# Reshaping a minibinder against antitermination protein Q

The surface covered by this binder lies mainly across helices of phage antitermination protein Q from Hahella. It combines a hydrophobic stretch, rich in leucine, with polar and charged side chains around it. The binder is a 63-residue miniprotein that met this surface with two helices.

Target sequence: MTDSILLDVTRDWLVRYGRWVRAGGVLPRFERVETCLDDYDGSELLTDDQALIVDKALALLSRVQPFEGKAIKWAYIDRREIRVIARDLGRSYGAARELLRMGECIMSGLLQPHLPTHLLVDRVRNGR

Starting binder sequence: MLKDLSKKELEDIFSALNILTGVLFELYLKAEERGDAEEIDKAIESNAKLMAKVYKEIKKKEQ

Modelled complex:
């Protein structure tokens, strides 16, 4: 199955992408992440280029796997809980959870070449 | 058939398809800029659908 490190980084980018979308595509300069030192690692802010890559990946997911794409949008942009997503899709809780997980896995593959290399270095060395 | 494969074999296939997804997306980004992404788009769709089938079989073996 998809590596947990890759999936964690993907989820982090999806959270930050949702923030980028809700902010209208521009992060406020006076509220830059540099004032939040406990979760900052220098690459956690999505640049406009990174956000555009996520946006294109999500648009592609939505075309080829519409329910998975919708689940991702609702979870990460709208911040809906899985119970709400299930209700809105007309599906069971378990089915919605699987759609979201499958969407996350596909997004992790799509985004993999663009993710920070320092977080993926151990995978390459361990996978030789 | 997928149901005849072990959970480990299915997980390996899923991982390989996930890597392929990344390769295809890189090609898609370049082709999209030139309006020539139809074949790559179809390959990504086929790949994503196969991943979904493999995922379902993995979940069946977890029960």
């Amino acid at each position: 199955m998809t590596d947990s490190i890759l999936l964690d980084v993907t989820r982090d980018w999806l959270v930050r992408y949702g923030r980028w979308v809700r902010a209208g595509g521009v992060l406020p300069r006076f509220e830059r992440v540099e004032t939040c030192l406990d979760d900052y690692d220098g690459s956690e802010l999505l640049t406009d280029d990174q956000a555009l890559i996520v946006d294109k990946a999500l648009a592609l997911l939505s075309r080829v796997q519409p329910f998975e794409g919708k689940a991702i949008k609702w979870a990460y942009i709208d911040r809906r809980e899985i119970r709400v997503i299930a209700r809105d899709l007309g599906r069971s809780y378990g089915a919605a959870r699987e759609l979201l997980r499958m969407g996350e896995c596909i997004m992790s593959g799509l985004l993999q070449p663009h993710l920070p290399t320092h977080l993926l270095v151990d995978r390459v060395r361990n996978g030789r | 058939m997928l149901k005849d494969l072990s959970k480990k074999e299915l997980e390996d296939i899923f991982s390989a398809l996930n890597i392929l997804t990344g390769v295809l997306f890189e090609l898609y980004l370049k082709a999209e800029e030139r309006g020539d992404a139809e074949e790559i788009d179809k390959a990504i769709e086929s790949n994503a659908k196969l991943m979904a089938k493999v995922y379902k079989e993995i979940k069946k073996k977890e029960q």

Every structure and outcome here was computed, and none was measured at the bench. Each variant made one or more swaps in the best design so far, called the parent, and was compared with it. All swaps are in the binder.

## 1. Ala52→Lys

Ala52, on the binder's second helix, only grazed the target's Gln65 and Met102. Its swap to lysine was evaluated for its effect on predicted binding, and the call was favorable.

Lys52 hydrogen-bonded to target Gln65, formed a salt bridge with Glu68, and lay against Glu68 and Met102. Lysine probably suited the site because its long hydrocarbon stem could cover the methionine while its charged tip reached polar partners. This variant became the parent.

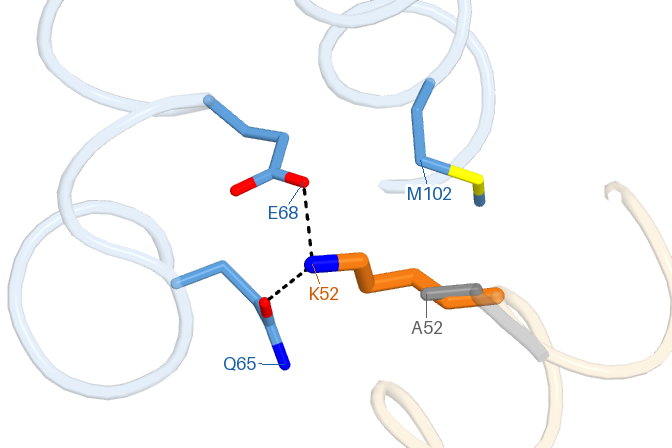
Ala52→Lys beside target Gln65, Glu68 and Met102, with the old side chain in gray, the new one in orange and target residues in blue. The close-ups each come from a single predicted structure, whose polar contacts are dashed; the text follows the consensus of the predictions, so the two can differ.

## 2. Glu26→His

Glu26, on the first helix, rested against the target's Pro113 and His114 and hydrogen-bonded to the latter. With histidine in its place, the verdict was that predicted binding worsened.

His26 made no lasting contact with the target, and binder Lys52 lost its close packing against target Glu68. Glutamate's flexible reach and hydrogen-bond-accepting carboxylate likely fitted His114 better than a second imidazole ring did. Glu26 stayed.

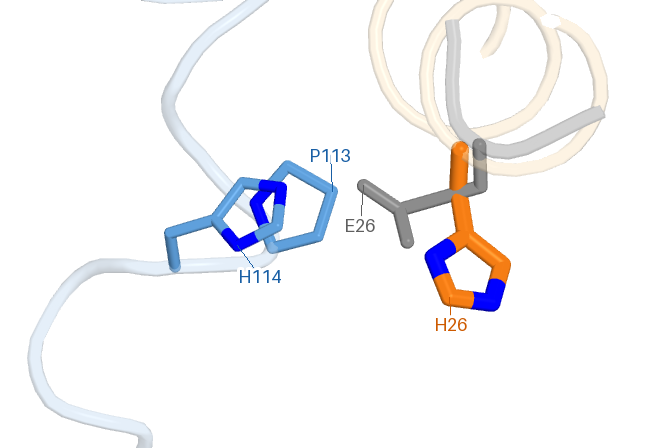
Glu26→His with target Pro113 and His114.

## 3. Phe14→Trp and Glu45→Arg

Phe14, on the first helix, sat against target Met102 and Cys105, while Glu45, on the second, leaned on target Val64. Benchmarked against the parent, the variant with tryptophan and arginine at these positions ranked lower for predicted binding.

Trp14 kept Cys105 but traded Met102 for target Asp3. Arg45 kept Val64 and added a hydrogen bond to the backbone of target Arg63. Binder Asn18 lost its hydrogen bond to target Gly109, and Lys52 again loosened against Glu68. The larger indole may have fitted poorly, but either swap could have been responsible. Neither was kept.

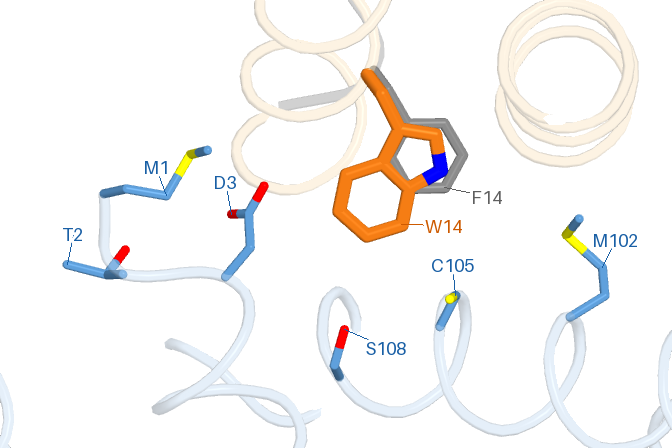
Phe14→Trp among target residues including Asp3, Met102 and Cys105.

## 4. Glu26→Trp and Glu32→Gly

Both glutamates belonged to the first helix: Glu26 engaged target Pro113 and His114, and Glu32 formed a salt bridge with target Lys56. The pair of swaps was evaluated for predicted binding, and the call was strongly unfavorable.

Trp26 merely brushed His114, and Gly32 had no stable partner. The binder also lost contacts from Thr21 to Gly109 and from Tyr28 to Arg63 (a hydrogen bond), along with the packing of Lys52 against Glu68. Removing both polar anchors, while introducing a glycine that favors helices poorly, may have unsettled the wider interface. The parent stood.

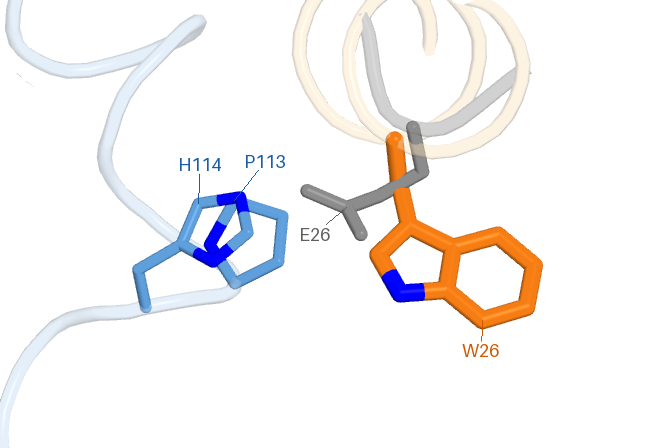
Glu26→Trp with target Pro113 and His114.

## 5. Asn18→Lys and Asp41→Glu

Asn18, on the first helix, hydrogen-bonded to target Ser108 and the backbone of Gly109. Asp41, on the second, formed a salt bridge with target Arg63. The verdict on lysine and glutamate here was that predicted binding improved.

Lys18 gave up the hydrogen bonds and lay along target Cys105 and Gly109. Glu41 kept the salt bridge and also reached target Leu60 and Val64, while binder Met51 gained contact with target Cys105 and Ile106. The longer side chains plausibly buried more nonpolar surface, though the credit could not be divided between them. This variant, still carrying Lys52, became the parent.

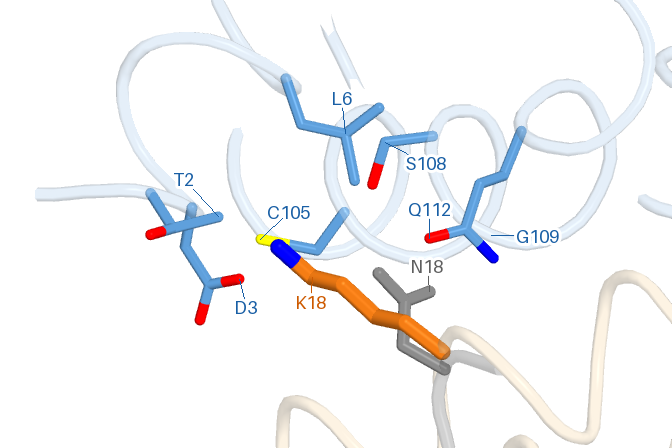
Asn18→Lys among target residues including Cys105, Ser108 and Gly109.

## 6. Thr21→Val

Thr21, midway along the first helix, nestled against target Gly109 and Leu110. Set against the parent, the valine variant ranked about equally for predicted binding.

Val21 touched the same residues, although binder Met51 slipped from target Cys105. Valine has nearly the shape of threonine, with a methyl replacing the hydroxyl, so the hydroxyl seemed to contribute little. Thr21 was retained.

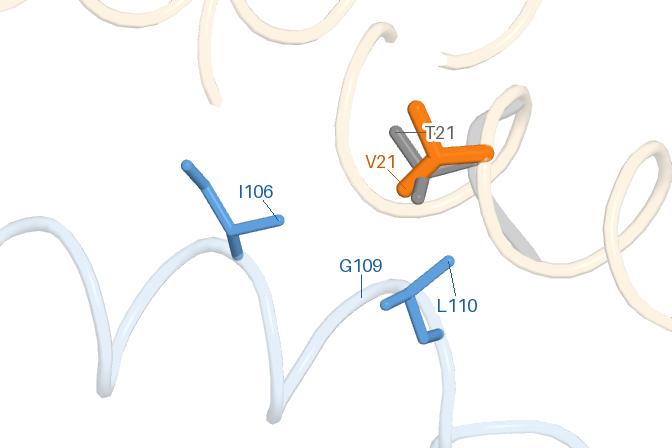
Thr21→Val with target Ile106, Gly109 and Leu110.

## 7. Asp4→Glu and Ala48→Thr

Asp4, in a loop near the binder's N-terminus, had no regular target contact. Ala48, on the second helix, touched target Gln65. When the two swaps were assessed for predicted binding, the call was neutral.

Glu4 remained unengaged. Thr48 added a hydrogen bond to Gln65 and reached target Ile106, but binder Lys18 and Met51 both lost target Cys105. The gains and losses may have canceled, and neither swap was carried forward.

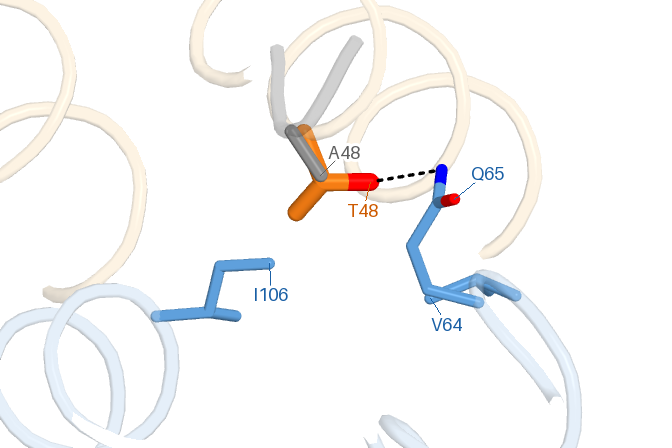
Ala48→Thr with target Val64, Gln65 and Ile106.

## 8. Phe25→Ile and Met51→Phe

Phe25, on the first helix, spread its ring over target Lys56, Ala57, Leu60 and Leu110. Met51, on the second, met target Cys105 and Ile106. The verdict on this pair was that predicted binding worsened sharply.

Ile25 held Leu60 and Leu110 and picked up target Pro113, but no longer reached Lys56 or Ala57. Phe51 kept the methionine's partners. Elsewhere, binder Phe14 lost Met102, Lys18 lost Cys105, and Glu26 lost its packing against His114. A shorter, branched residue may have underfilled the site at 25, or a rigid ring at 51 may have pushed its neighbors away. Both swaps were discarded.

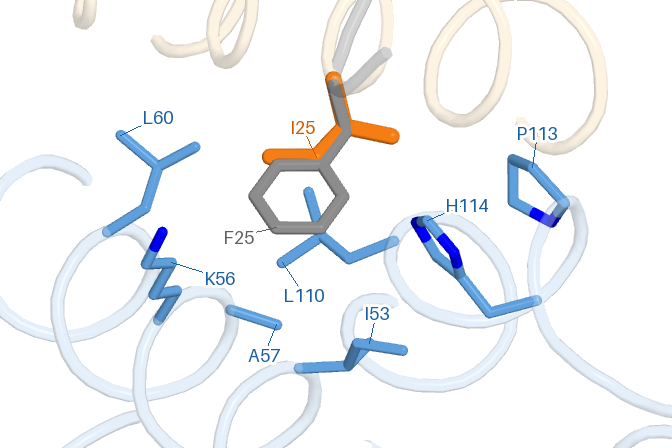
Phe25→Ile among target residues including Lys56, Ala57, Leu60, Leu110 and Pro113.

## 9. Lys18→Glu and Thr21→Asn

On neighboring turns of the first helix, Lys18 touched target Cys105 and Gly109, and Thr21 touched Gly109 and Leu110. Benchmarked against the parent, the double variant ranked about level for predicted binding.

Glu18 hydrogen-bonded to target Ser108 and, through a backbone contact, to Gln112. Asn21 kept the threonine's partners and bonded to the backbone of target Ile106. Binder Phe14, Ile58 and Glu62 picked up target Met1, while Met51 lost Cys105. Tolerance of the charge reversal suggested that position 18 did not need a positive charge. The parent was unchanged.

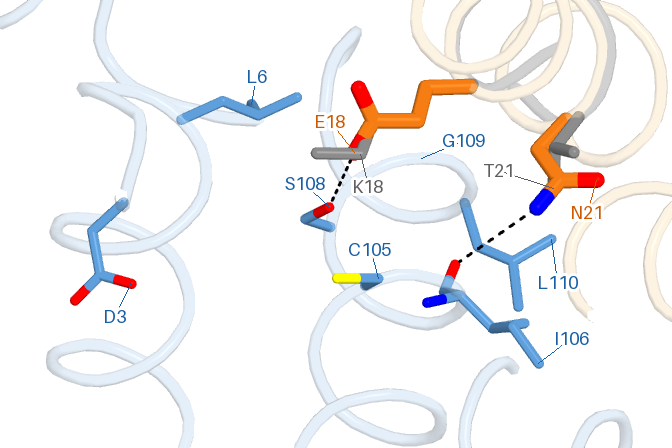
Lys18→Glu and Thr21→Asn among target residues including Cys105, Ile106, Ser108, Gly109 and Leu110.

## 10. Glu45→Tyr and Lys49→Glu

On the second helix, Glu45 leaned on target Val64 and Lys49 only skimmed target Gln65. Tyrosine and glutamate were evaluated at these positions, and the call on predicted binding was neutral.

Tyr45 still met Val64, and Glu49 formed a hydrogen bond with Gln65. Such a bond may be worth little if water can satisfy the same groups. Neither swap was adopted.

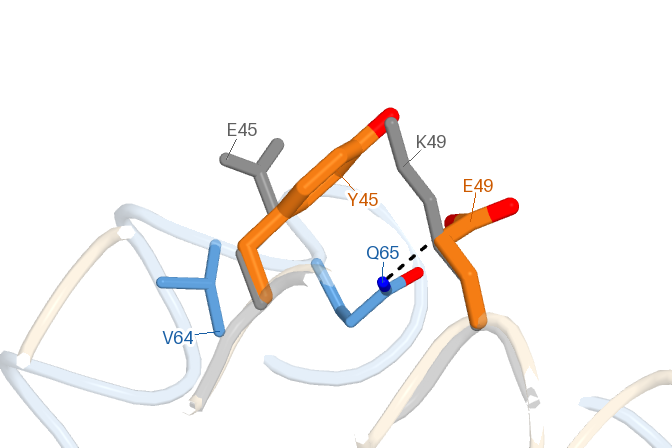
Glu45→Tyr and Lys49→Glu with target Val64 and Gln65.

## 11. Tyr55→Met

Tyr55, toward the end of the second helix, lay against target Arg101 and Met102. With methionine there, the verdict was that predicted binding held steady.

Met55 kept only Met102, while binder Lys59 gained a salt bridge with target Glu98. Nonpolar cover for Met102 may have been the useful part of tyrosine's role, or the new bridge may have compensated. Tyr55 stayed.

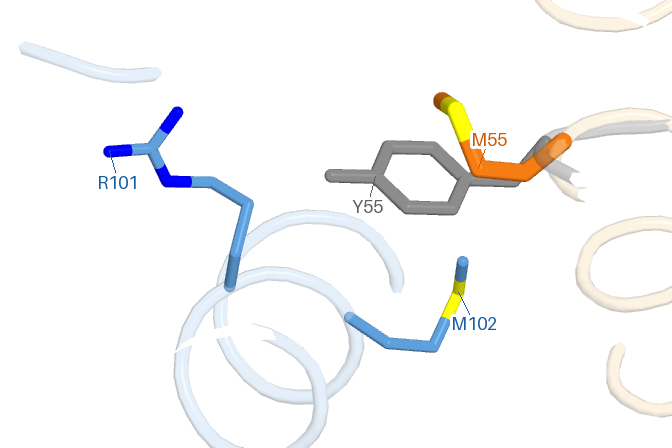
Tyr55→Met with target Arg101 and Met102.

## 12. Glu45→Tyr

This variant changed only Glu45, the second-helix neighbor of target Val64. Compared with the parent, it ranked about equally for predicted binding.

Tyr45 took over the Val64 contact without finding another partner, and binder Lys18 lost target Gly109. The ring apparently offered Val64 little that glutamate's methylene groups had not already supplied. It was not kept.

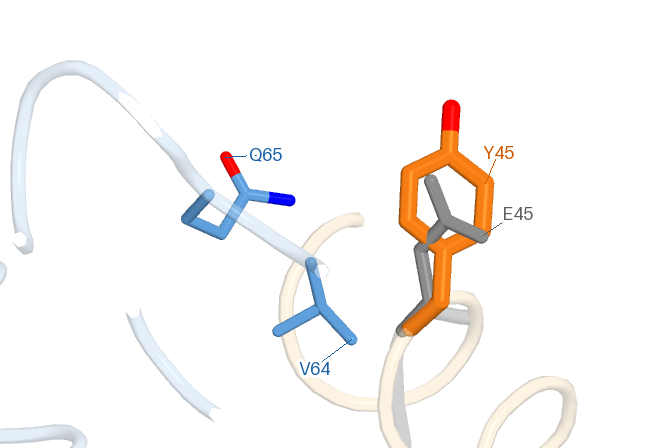
Glu45→Tyr with target Val64 and Gln65.

## 13. Lys49→Glu and Tyr55→Met

Lys49 had slight contact with target Gln65, and Tyr55 covered target Arg101 and Met102. These second-helix swaps were evaluated together for predicted binding, and the call was neutral.

Glu49 again bonded to Gln65, and Met55 again held only Met102. Binder Lys18 and Met51 both drew away from target Cys105. Combining two previously tolerated swaps revealed no hidden benefit, and the parent remained.

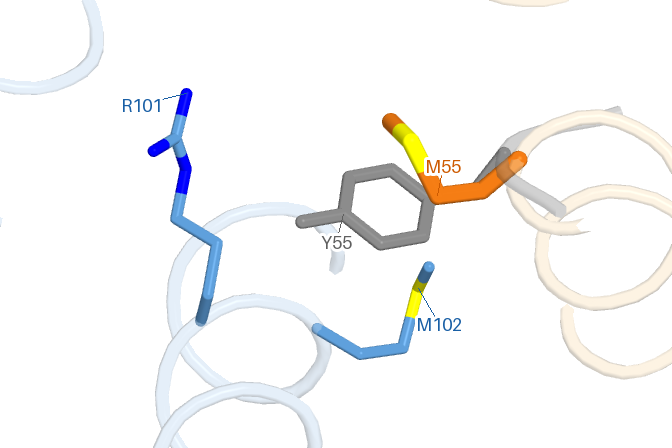
Tyr55→Met with target Arg101 and Met102.

## 14. Tyr28→Phe

Tyr28, on the first helix, rested on target Leu60 and hydrogen-bonded to target Arg63. The verdict on removing its hydroxyl was that predicted binding stayed about the same.

Phe28 kept Leu60 without the hydrogen bond, and binder Met51 lost target Cys105. The bond seemed dispensable, perhaps because binder Glu41 already engaged Arg63. Tyr28 remained in the parent.

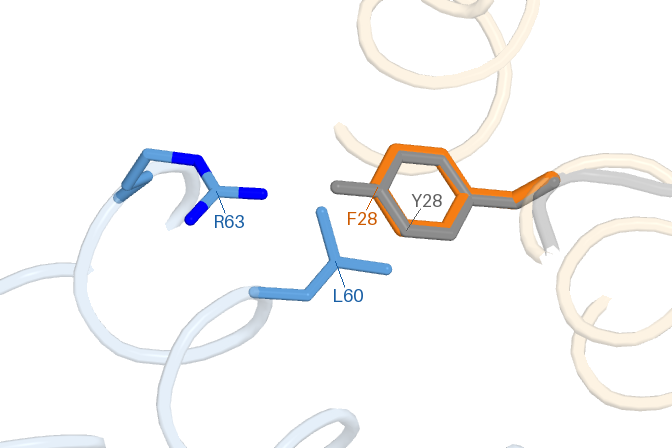
Tyr28→Phe with target Leu60 and Arg63.

## 15. Lys7→Leu

Lys7, early in the first helix, had no persistent contact with the target. Benchmarked against the parent, the leucine variant ranked about the same for predicted binding.

Leu7 found no partner either, as might be expected away from the interface. Binder Met51 again lost target Cys105, a contact that vanished so often without consequence that it was probably marginal. The swap was dropped.

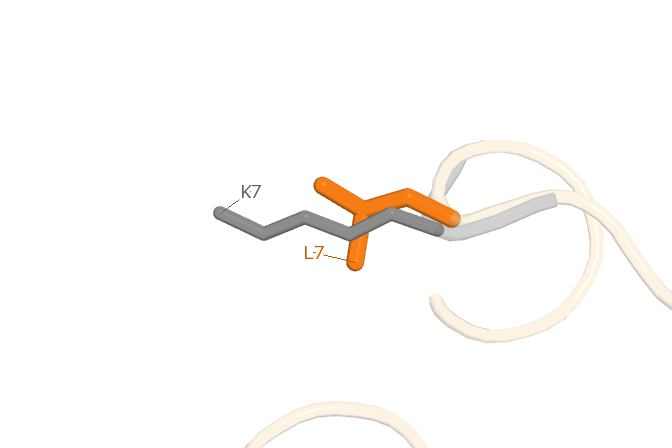
Lys7→Leu, with no target residue near enough to be drawn.

## 16. Tyr28→Phe and Glu45→Tyr

Tyr28 engaged target Leu60 and Arg63 from the first helix, and Glu45 met target Val64 from the second. The combination was assessed for predicted binding, and the call was neutral.

Phe28 kept only Leu60, Tyr45 kept Val64, and binder Met51 let go of target Cys105. As with each swap alone, preserving the nonpolar contact seemed sufficient. The parent carried on unchanged.

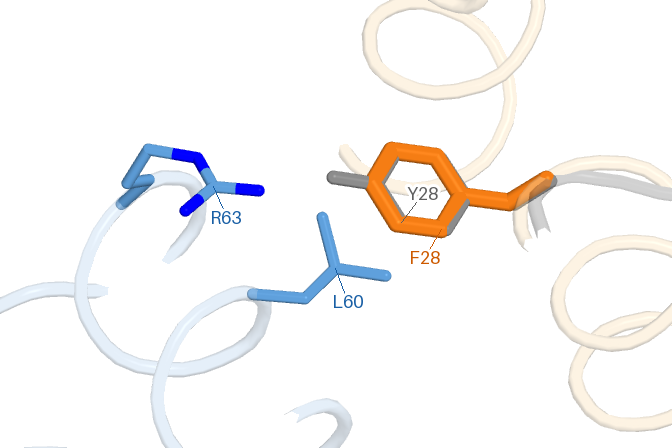
Tyr28→Phe with target Leu60 and Arg63.

## 17. Lys18→Asn and Tyr55→Phe

Lys18 lay along target Cys105 and Gly109, and Tyr55 against target Arg101 and Met102. The verdict on restoring the original asparagine while removing the tyrosine hydroxyl was that predicted binding held steady.

Asn18 hydrogen-bonded to target Ser108 and the backbone of Cys105, and Phe55 kept only Met102. Binder Glu11 gained target Met1, while Met51 lost both Cys105 and Ile106. The result hinted that Glu41 had mattered more than Lys18 in variant 5, although the change at 55 left this uncertain. Neither swap was kept.

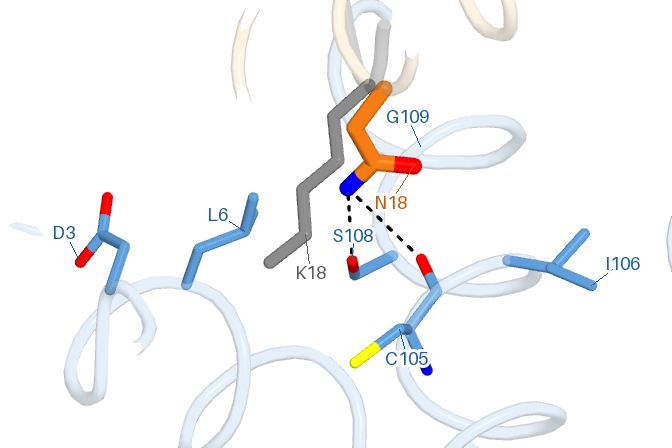
Lys18→Asn among target residues including Cys105, Ser108 and Gly109.

## 18. Ile19→Glu and Glu32→Met

On the first helix, Ile19 just brushed target Gln112, and Glu32 formed its salt bridge with target Lys56. Set beside the parent, this variant ranked about equally for predicted binding.

Glu19 was as peripheral as the isoleucine, Met32 had no lasting partner, and binder Lys18 lost target Cys105. The Lys56 salt bridge thus appeared expendable, suggesting that the large drop in variant 4 owed more to Trp26, or to glycine's effect on the helix. The parent stood.

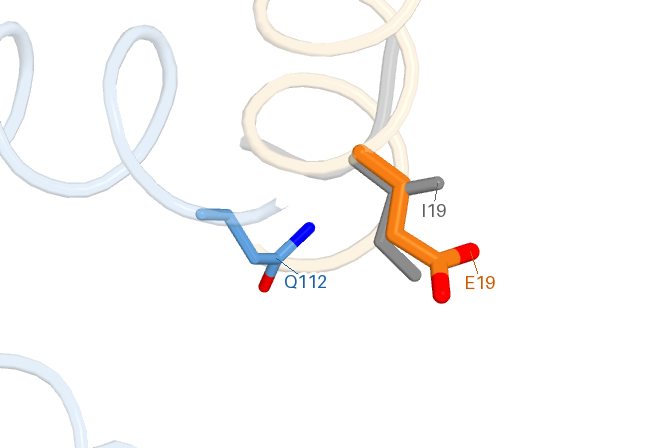
Ile19→Glu with target Gln112.

## 19. Phe25→Asn and Tyr55→Phe

Phe25 covered target Lys56, Ala57, Leu60 and Leu110, while Tyr55 met target Arg101 and Met102. The two swaps were evaluated for predicted binding, and the call was unfavorable.

The binder was modelled in a different pose, in which neither Asn25 nor Phe55 held on to the target. Since Phe55 had been tolerated in variant 17, the likelier cause was a small polar amide replacing the ring over the hydrophobic patch. Both swaps were rejected.

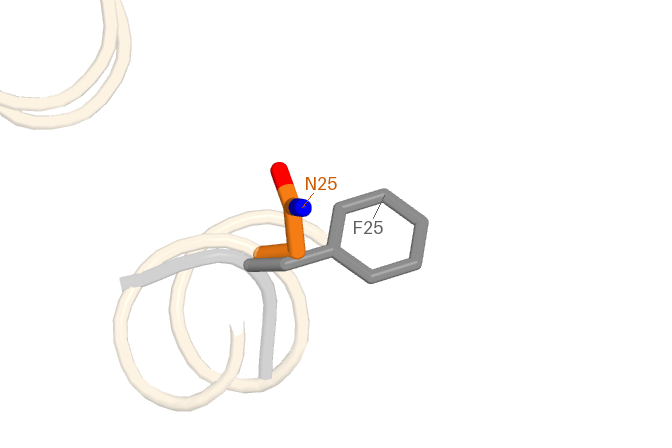
Phe25→Asn, with the old binder laid onto the new pose and no target residue near enough to be drawn.

## The resulting design

The best design overall was variant 5, carrying Ala52→Lys, Asn18→Lys and Asp41→Glu. It ranked far above the starting binder for predicted binding, and its interface was modelled with confidence.

Final binder sequence: MLKDLSKKELEDIFSALKILTGVLFELYLKAEERGDAEEIEKAIESNAKLMKKVYKEIKKKEQ

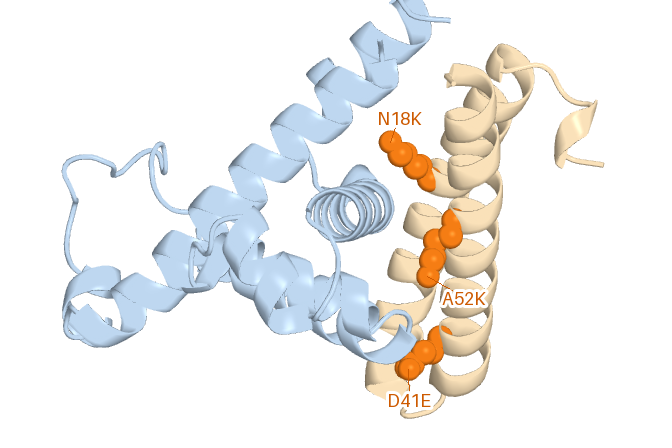
The whole final complex, with the target in pale blue, the binder in pale orange and the side chains that differ from the start as orange spheres.

## What this target wants from a binder

The predictions favored a large hydrophobic ring at binder position 25, over target Lys56, Ala57, Leu60 and Leu110, and Phe14 against Met102 and Cys105, although neither position was changed alone. Between them, binder Gly22 made a backbone hydrogen bond with target Gly109, a close approach that probably leaves little room for a side chain.

Around this core, the predictions favored long, charged side chains that combine packing with a polar bond. The clearest cases were Lys52, reaching target Gln65, Glu68 and Met102, and Glu26, meeting Pro113 and His114. Glu41, paired with target Arg63 and lying over Leu60 and Val64, fitted the same pattern, though its benefit was never isolated.

Binder positions 18, 21, 45, 48 and 49 accepted some variety, and extra hydrogen bonds there brought no predicted gain. Positions 28 and 55 seemed to need only nonpolar cover for target Leu60 and Met102. The predictions argued against replacing Glu26 with a ring or shrinking Phe25, and gave reason for caution with Trp14, Arg45, Gly32 and Phe51, each seen only in a pair that ranked lower.